The binder covers a largely acidic surface on an N-acetyltransferase from Paenibacillaceae. It is an antibody Fv whose heavy chain lies mainly over a short helix and the loop after it, where carboxylates mix with leucine and isoleucine. Its light chain meets strands bearing aromatic and charged side chains.

Target sequence: MEIIRVTTDEQLKECLSVRKEVFVDEQNVPLELEIDELDASHQSGHHFLIREGGKAIAAARWKPYEENRAKLQRIAVLKSSRGTGLGSVLVQAMEAQAKELGYTGAVLDAQCQAEPFYKKIGYETIPGEPFDDAGILHVRMVKPL

Starting design: VH: QVQLQESGPGLVKPSETLSLTCTVSGFDVTKAAVHWVRQAPGKGLEWLGVIALGEYTYYNTPFTSRLTISVDTSKNQFSLKLSSVTAADTAVYYCARSEDRIFDHWGQGTLVTVSS VL: EIVLTQSPDFQSVTPKEKVTITCRASQSVFPDLHWYQQKPDQSPKLLIKHAKTLESGIPSRFSGSGSGTDFTLTINSLEAEDAATYYCQQSLKHRLTFGQGTKLEIK

Predicted complex (target, then binder):
């Protein structure tokens, strides 16, 4: 298992391939809603990739956000690789880079079915109703770094 | 630095196609998100749609059948075409750049009047 | 569709007073709620992003707050140049929406 802080556009393409399979193909998110300016190049966002046996199996990214927080986004694990802790590995890797860069917290918008997973790794849901994004209900969660 | 400037005809006849351009500078059009927003006289702001990374378009629901947003990367020009216009399409039209779907830079706007 | 309802629609205000404008969302959008100022015959200008983060170059008399569905733009010690229409905008959903606007005029 190889955990990569993305530094090339080739690695970014691998991230986008994993995200397309998970969000577009599996979850039916329209491609034009999945891709944004943080995907323009490997320098446009803080991208992370997990490979196993040379195959990309998980991807995520983060960006600077308000209150000196890192906003974690686009956390995707291929269906065949779920239930093996890869989600927590991605989140911890992003938290580590954000902390190195001086961020004091993390925030994410979790799909409601994933809320228990994030709670187990130290996230707390902020007060508020679930909200819909691209047809999927979400809650906002935070964690101090 | 970042600049956006709309241009086009001030008058369009009903049932015709409204066609505008937005000339930009100070950023790479293939790495950005640019939107069109309009404002009818005396009214509020209405988001029309976006083109991101020079390729990916998403339109506000009421306009999906009439609106086309495109870019000519060699000219740094975005285009808006709105077909089958009526008087309800009379507005000031803005192009605006976004980060995280927040409009950080706006053009000056251009008024389009739809009238016989 | 997320509907943003601003209050008041219009307010006549005196320089140096504290002014408060509200924006209520039809569902929770915190903190993906942003504020713009539009002076007469000008394009909108970003004031506040993510409910409370002041955009670079905006005077510190402007501040934002809010939680859940209720958001507030505050102008401490209003100046004459603040006469404008103010809009909130949500970015939670890809279909972006604006509030109807709040017009401030100086007495």
């Amino acid at each position: 298992m190889e955990i990569i802080r993305v530094t090339t556009d080739e690695q970014l393409k691998e991230c986008l391939s994993v995200r397309k399979e998970v969000f577009v193909d599996e979850q039916n998110v329209p491609l034009e809603l999945e891709i944004d300016e943080l995907d323009a190049s490997h320098q446009s966002g803080h991208h992370f990739l997990i490979r196993e046996g040379g195959k990309a199996i998980a991807a995520a990214r983060w960006k600077p956000y308000e209150e000196n927080r890192a906003k974690l986004q686009r956390i995707a694990v291929l269906k065949s690789s779920r239930g093996t802790g890869l989600g927590s590995v991605l989140v911890q890797a992003m938290e580590a880079q954000a902390k190195e860069l001086g961020y004091t917290g993390a925030v994410l918008d979790a799909q409601c079915q994933a809320e228990p997973f994030y709670k187990k790794i130290g996230y707390e849901t902020i007060p508020g109703e679930p909200f819909d994004d691209a047809g999927i209900l979400h809650v906002r969660m935070v964690k101090p770094l | 630095q970042v600049q956006l400037q709309e241009s086009g005809p001030g008058l369009v006849k009903p049932s015709e196609t409204l066609s505008l351009t937005c000339t930009v500078s100070g950023f790479d059009v293939t790495k950005a998100a640019v939107h069109w927003v309009r404002q009818a006289p005396g009214k509020g702001l209405e988001w029309l749609g976006v083109i991101a990374l020079g390729e990916y378009t998403y339109y506000n629901t009421p306009f999906t059948s009439r609106l086309t947003i495109s870019v000519d990367t060699s000219k740094n020009q975005f285009s808006l075409k709105l077909s089958s216009v009526t008087a309800a399409d009379t507005a000031v039209y803005y192009c605006a750049r976004s980060e995280d779907r927040i409009f950080d830079h706006w053009g000056q706007g251009t008024l389009v009047t739809v009238s016989s | 569709e997320i509907v943003l309802t601003q209050s008041p629609d219009f307010q006549s205000v005196t320089p140096k007073e504290k002014v408060t404008i509200t924006c209520r969302a039809s569902q929770s959008v915190f903190p993906d709620l942003h504020w713009y100022q539009q002076k007469p015959d000008q394009s909108p200008k970003l004031l506040i992003k993510h409910a409370k983060t002041l955009e670079s170059g905006i005077p510190s008399r402007f501040s934002g707050s809010g939680s859940g569905t209720d958001f507030t733009l505050t102008i401490n010690s209003l100046e004459a140049e603040d006469a404008a229409t103010y809009y909130c905008q949500q970015s939670l959903k890809h279909r972006l929406t604006f509030g109807q606007g709040t017009k401030l005029e100086i007495k």

All structures and outcomes here are computed, and none has been checked by experiment. Numbering is sequential along each chain. Each variant is built from and compared with the reference, the best design so far.

## Heavy-chain L53N

Heavy-chain L53N is predicted to be highly advantageous. In CDR-H2, leucine rests against target D36, E37 and A40; asparagine keeps the A40 contact and hydrogen bonds to the D36 backbone. A polar amide probably suits this acidic loop better than a hydrocarbon does. Although light-chain P31 loses contact with target Y65 and E66, this variant becomes the reference.

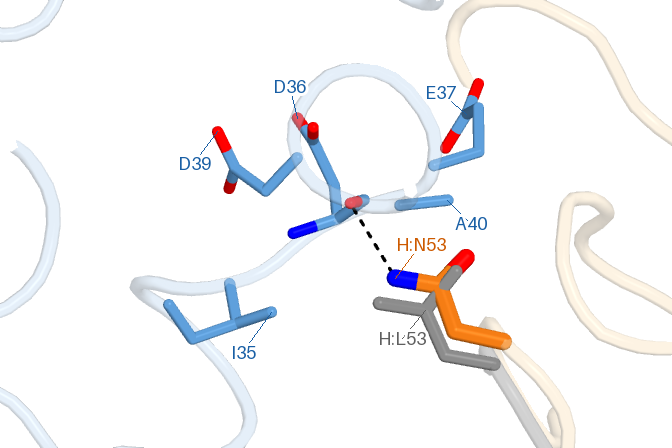
Heavy-chain L53N, with the old side chain gray, the new one orange and target residues, including D36, E37 and A40, blue. Each close-up shows one of several predicted models, with close polar atoms joined by dashes; only those that persist from model to model count as bonds in the text.

## Heavy-chain N53S

With heavy-chain N53S, predicted binding is sharply reduced. The complex is too uncertain to show what serine touches. It may be too short to reach the backbone of target D36 as asparagine does, so polarity alone seems insufficient.

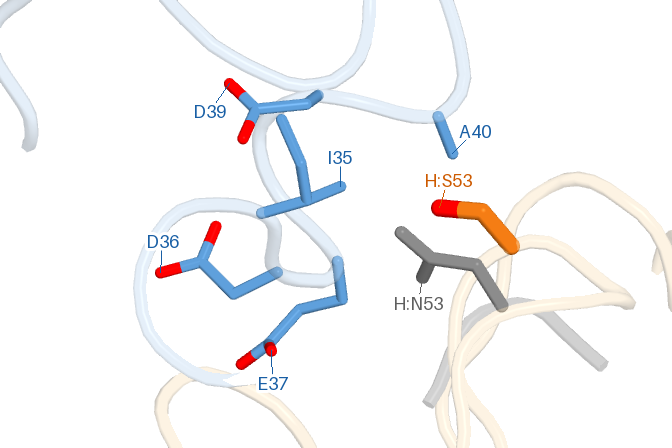
Heavy-chain N53S beside target D36, E37 and A40.

## Heavy-chain Y56R

Heavy-chain Y56R comes out far behind in the prediction. The CDR-H2 tyrosine lies against target L31, E32 and I35, whereas the arginine variant cannot be placed reliably. Arginine could in principle pair with the glutamate, but is probably a poor replacement for a ring covering aliphatic side chains.

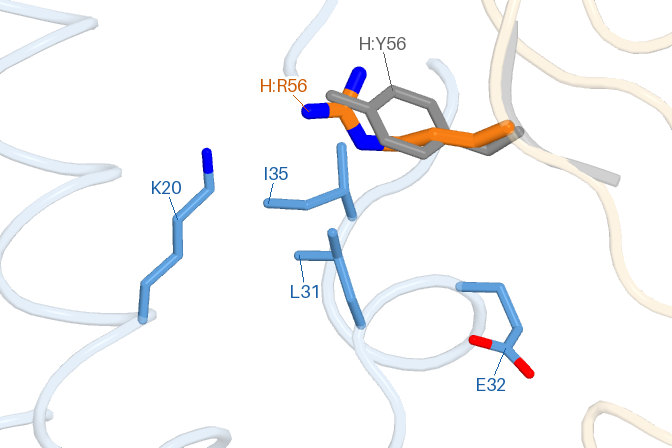
Heavy-chain Y56R with target L31, E32 and I35.

## Heavy-chain Y58F/light-chain S28L

Together, heavy-chain Y58F/light-chain S28L are predicted to be very damaging. Phenylalanine keeps the tyrosine's contacts with target E32 and L33. In CDR-L1, serine only grazes target E129 and F131, while leucine settles against these and G128. The contacts do not explain the loss, and neither substitution can be blamed individually.

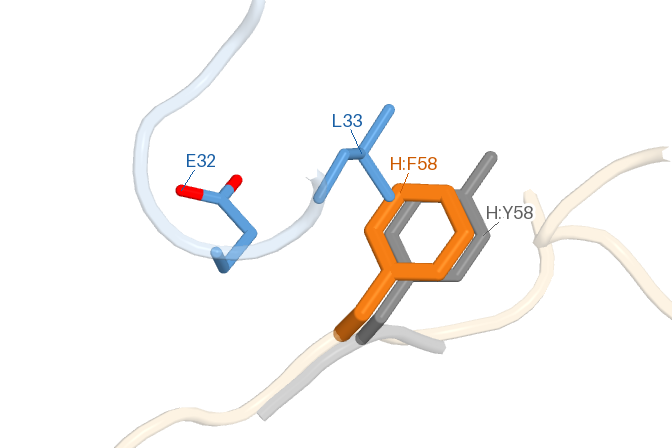
Heavy-chain Y58F next to target E32 and L33.

## Light-chain K52S

Light-chain K52S is predicted to be harmful. The CDR-L2 lysine forms a salt bridge with target E67, while the short, neutral serine makes no lasting contact. Losing the positive charge beside an acidic loop is the likely cost.

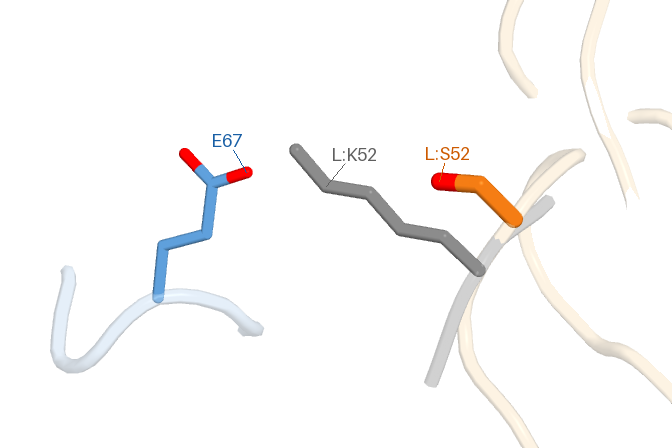
Light-chain K52S and target E67.

## Light-chain D32Y/L92V

Predicted binding is greatly reduced by light-chain D32Y/L92V. In the reference, the aspartate lightly brushes target Y65 and R140, and the leucine leans on target F131. The variant has no dependable modelled arrangement. Tyrosine might crowd its site, or valine might fall short of the target ring, but the effects cannot be separated.

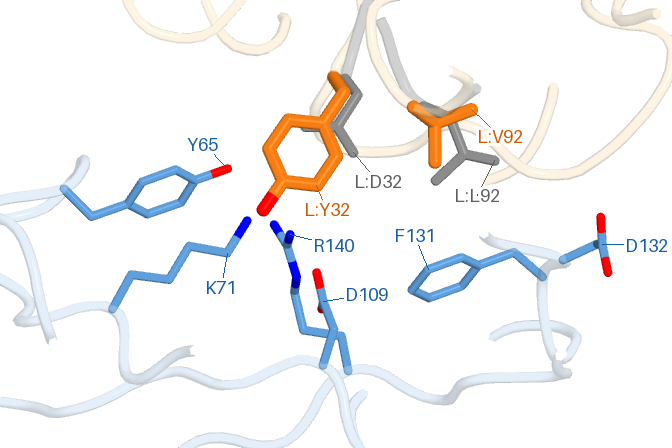
Light-chain D32Y/L92V laid onto the reference pose, with target Y65, F131 and R140.

## Heavy-chain A32D

Heavy-chain A32D is predicted to be severely damaging. This CDR-H1 alanine sits just within reach of target E37. With aspartate, the binder's placement becomes uncertain; repulsion between neighbouring carboxylates is a plausible cause.

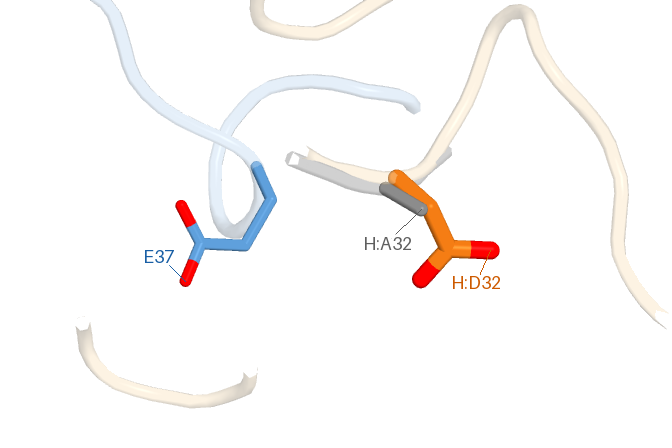
Heavy-chain A32D near target E37.

## Heavy-chain A52Y/light-chain H94M

The variant heavy-chain A52Y/light-chain H94M comes out ahead in the prediction. In CDR-H2, alanine makes no consistent contact, whereas tyrosine reaches target D36. In CDR-L3, methionine takes over the histidine's contact with target L33. The ring may fill unused space, and methionine may be a better nonpolar partner for leucine, though neither is tested alone. Both join heavy-chain N53 in the new reference.

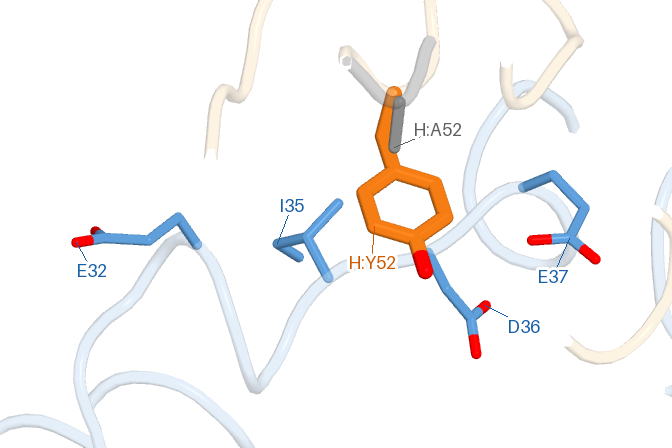
Heavy-chain A52Y among target E32, I35, D36 and E37.

## Heavy-chain Y56W

Heavy-chain Y56W reduces predicted binding. Tryptophan meets target L31 and I35 just as tyrosine does, so the contacts offer no clear explanation. The larger ring may fit this patch less comfortably.

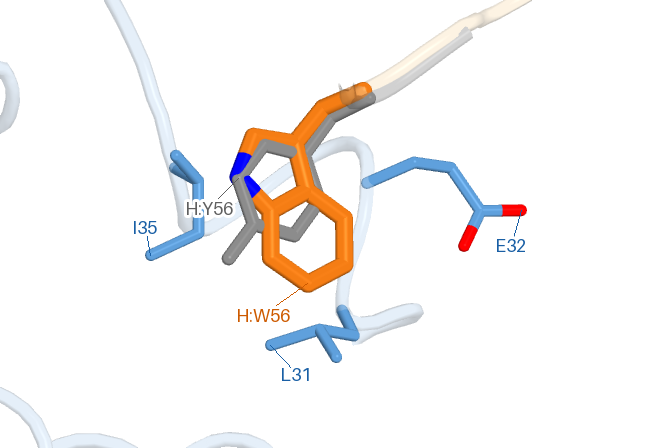
Heavy-chain Y56W beside target L31, E32 and I35.

## Light-chain L92F

Predicted binding is improved by light-chain L92F. Both side chains lie against target F131, but phenylalanine offers a ring-to-ring contact that may fit better. Elsewhere, light-chain F30 gains contact with target I126 and F131, and heavy-chain Y52 with target E37.

In exchange, light-chain P31 parts from target R140, light-chain H50 from target Y65, and light-chain K52 loses its salt bridge to target E67. The benefit may therefore reflect a wider adjustment of the interface. This variant is now the reference.

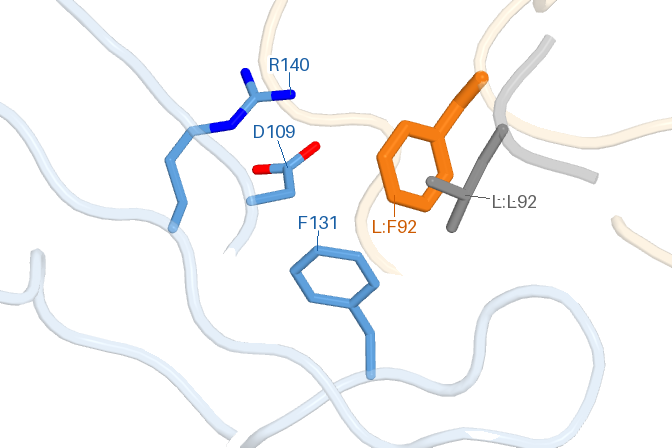
Light-chain L92F with target D109, F131 and R140.

## Heavy-chain Y56A/light-chain F92Y

Combining heavy-chain Y56A/light-chain F92Y is predicted to be very harmful. Alanine gives up the ring's hold on target L31 and I35, while the new light-chain tyrosine still meets target F131. The uncovered aliphatic patch is the more obvious suspect, but the added hydroxyl may also contribute.

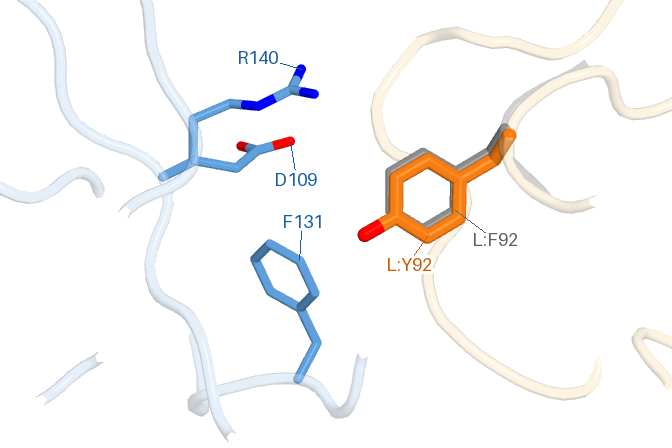
Light-chain F92Y near target D109, F131 and R140.

## Light-chain F30W

Light-chain F30W comes out behind in the prediction. The CDR-L1 phenylalanine nestles against target I126, F131 and R140; tryptophan merely skims R140. The salt bridge from light-chain K52 to target E67 returns, but packing is lost between heavy-chain Y52 and target E37, and between light-chain D32 and target Y65. Light-chain K93 also loses its hydrogen bond to the target D132 backbone. The bulkier ring appears to unsettle contacts well beyond its own site.

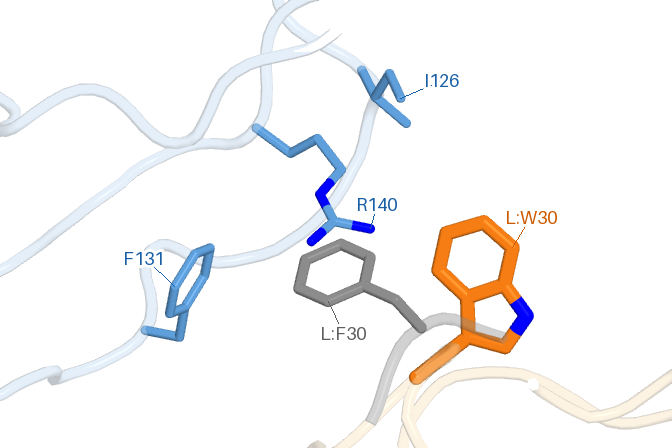
Light-chain F30W alongside target I126, F131 and R140.

## Heavy-chain N53L

Heavy-chain N53L, a return to the starting residue, strongly reduces predicted binding. Leucine touches target E37 and A40, but its side chain cannot make the asparagine's hydrogen bond to the D36 backbone. Heavy-chain Y56 gains target E32, while heavy-chain Y52 loses target E37. Light-chain F30 trades its contacts with target I126 and F131 for a backbone hydrogen bond to target R140. The preference for asparagine over both leucine and serine suggests that reach and hydrogen bonding matter together.

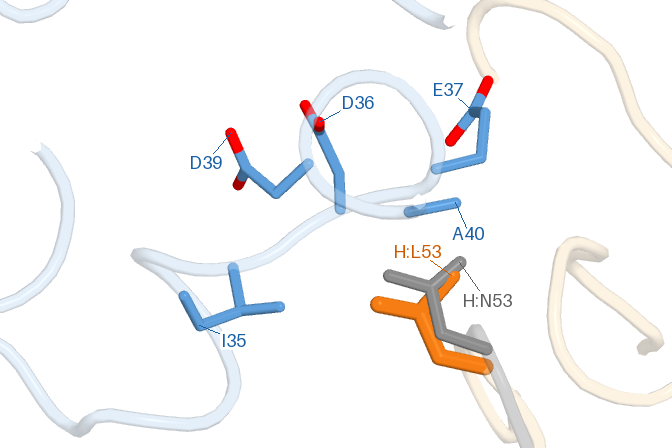
Heavy-chain N53L next to target D36, E37 and A40.

## Heavy-chain D100K/light-chain F30H

The pair heavy-chain D100K/light-chain F30H falls far behind in the prediction. In the reference, the CDR-H3 aspartate forms a salt bridge with target K63, and its backbone hydrogen bonds to target E37. The phenylalanine covers target I126, F131 and R140. No trustworthy complex emerges for the variant. Lysine could repel target K63, and histidine offers less nonpolar surface, so either may be responsible.

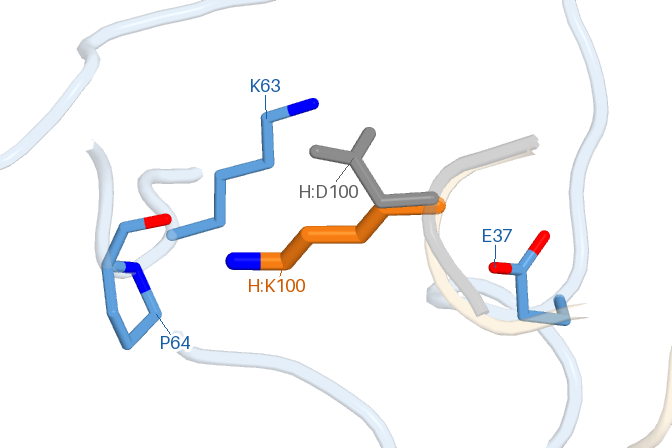
Heavy-chain D100K laid onto the reference pose, with target E37, K63 and P64.

## Heavy-chain T30V/light-chain D32G

Heavy-chain T30V/light-chain D32G is predicted to be highly damaging. The threonine makes only glancing contact with target A40, whereas the aspartate rests on target Y65 and hydrogen bonds to it. The variant's geometry is too doubtful to interpret. Removing the aspartate seems the likelier cause, although the paired change cannot establish that.

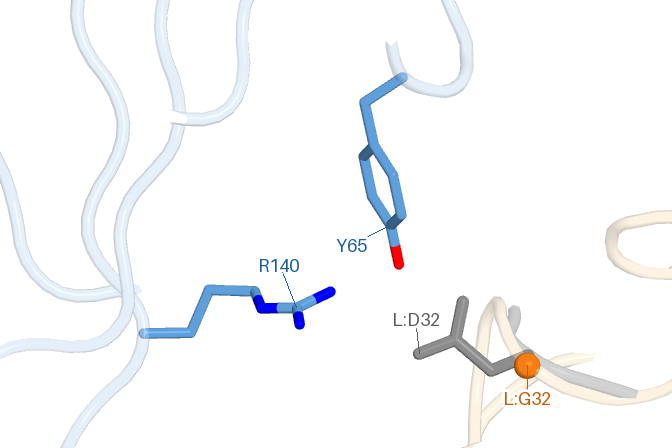
Light-chain D32G laid onto the reference pose, with target Y65 and R140.

## The design and its interface

The overall best design carries heavy-chain A52Y/L53N and light-chain L92F/H94M. It comes out far ahead of the start in the prediction, with a confidently modelled interface.

Final design: VH: QVQLQESGPGLVKPSETLSLTCTVSGFDVTKAAVHWVRQAPGKGLEWLGVIYNGEYTYYNTPFTSRLTISVDTSKNQFSLKLSSVTAADTAVYYCARSEDRIFDHWGQGTLVTVSS VL: EIVLTQSPDFQSVTPKEKVTITCRASQSVFPDLHWYQQKPDQSPKLLIKHAKTLESGIPSRFSGSGSGTDFTLTINSLEAEDAATYYCQQSFKMRLTFGQGTKLEIK

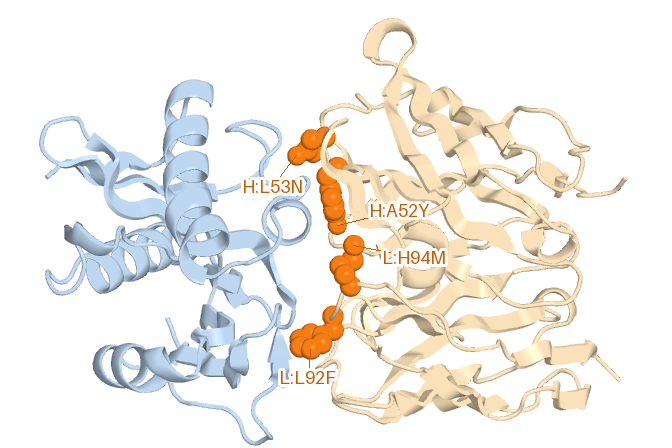
The whole final complex, with the target pale blue, the binder pale orange and side chains that differ from the start as orange spheres.

Along the target's helix and acidic loop, the predictions favor an amide at heavy-chain 53 to bond with the target D36 backbone, and tyrosine at heavy-chain 56 to cover target L31 and I35. Support is less direct for heavy-chain Y52 against target D36 and E37, heavy-chain Y58 and light-chain M94 around target L33, and heavy-chain D100 opposite target K63, since each is changed only alongside another position.

Around target F131, the predictions favor phenylalanine at light-chain 30 and 92. The preferred design also keeps polar light-chain partners: D32 for target Y65, H50 and T53 for target E66, and K93 for the target D132 backbone. Lysine is favored over serine at light-chain 52, although its salt bridge is absent from the final model.

The predictions discourage tryptophan at heavy-chain 56 or light-chain 30, arginine at heavy-chain 56, leucine or serine at heavy-chain 53, and an acid at heavy-chain 32. Overall, they favor closely fitted rings over this target's nonpolar patches and well-placed hydrogen bonds along its acidic loop.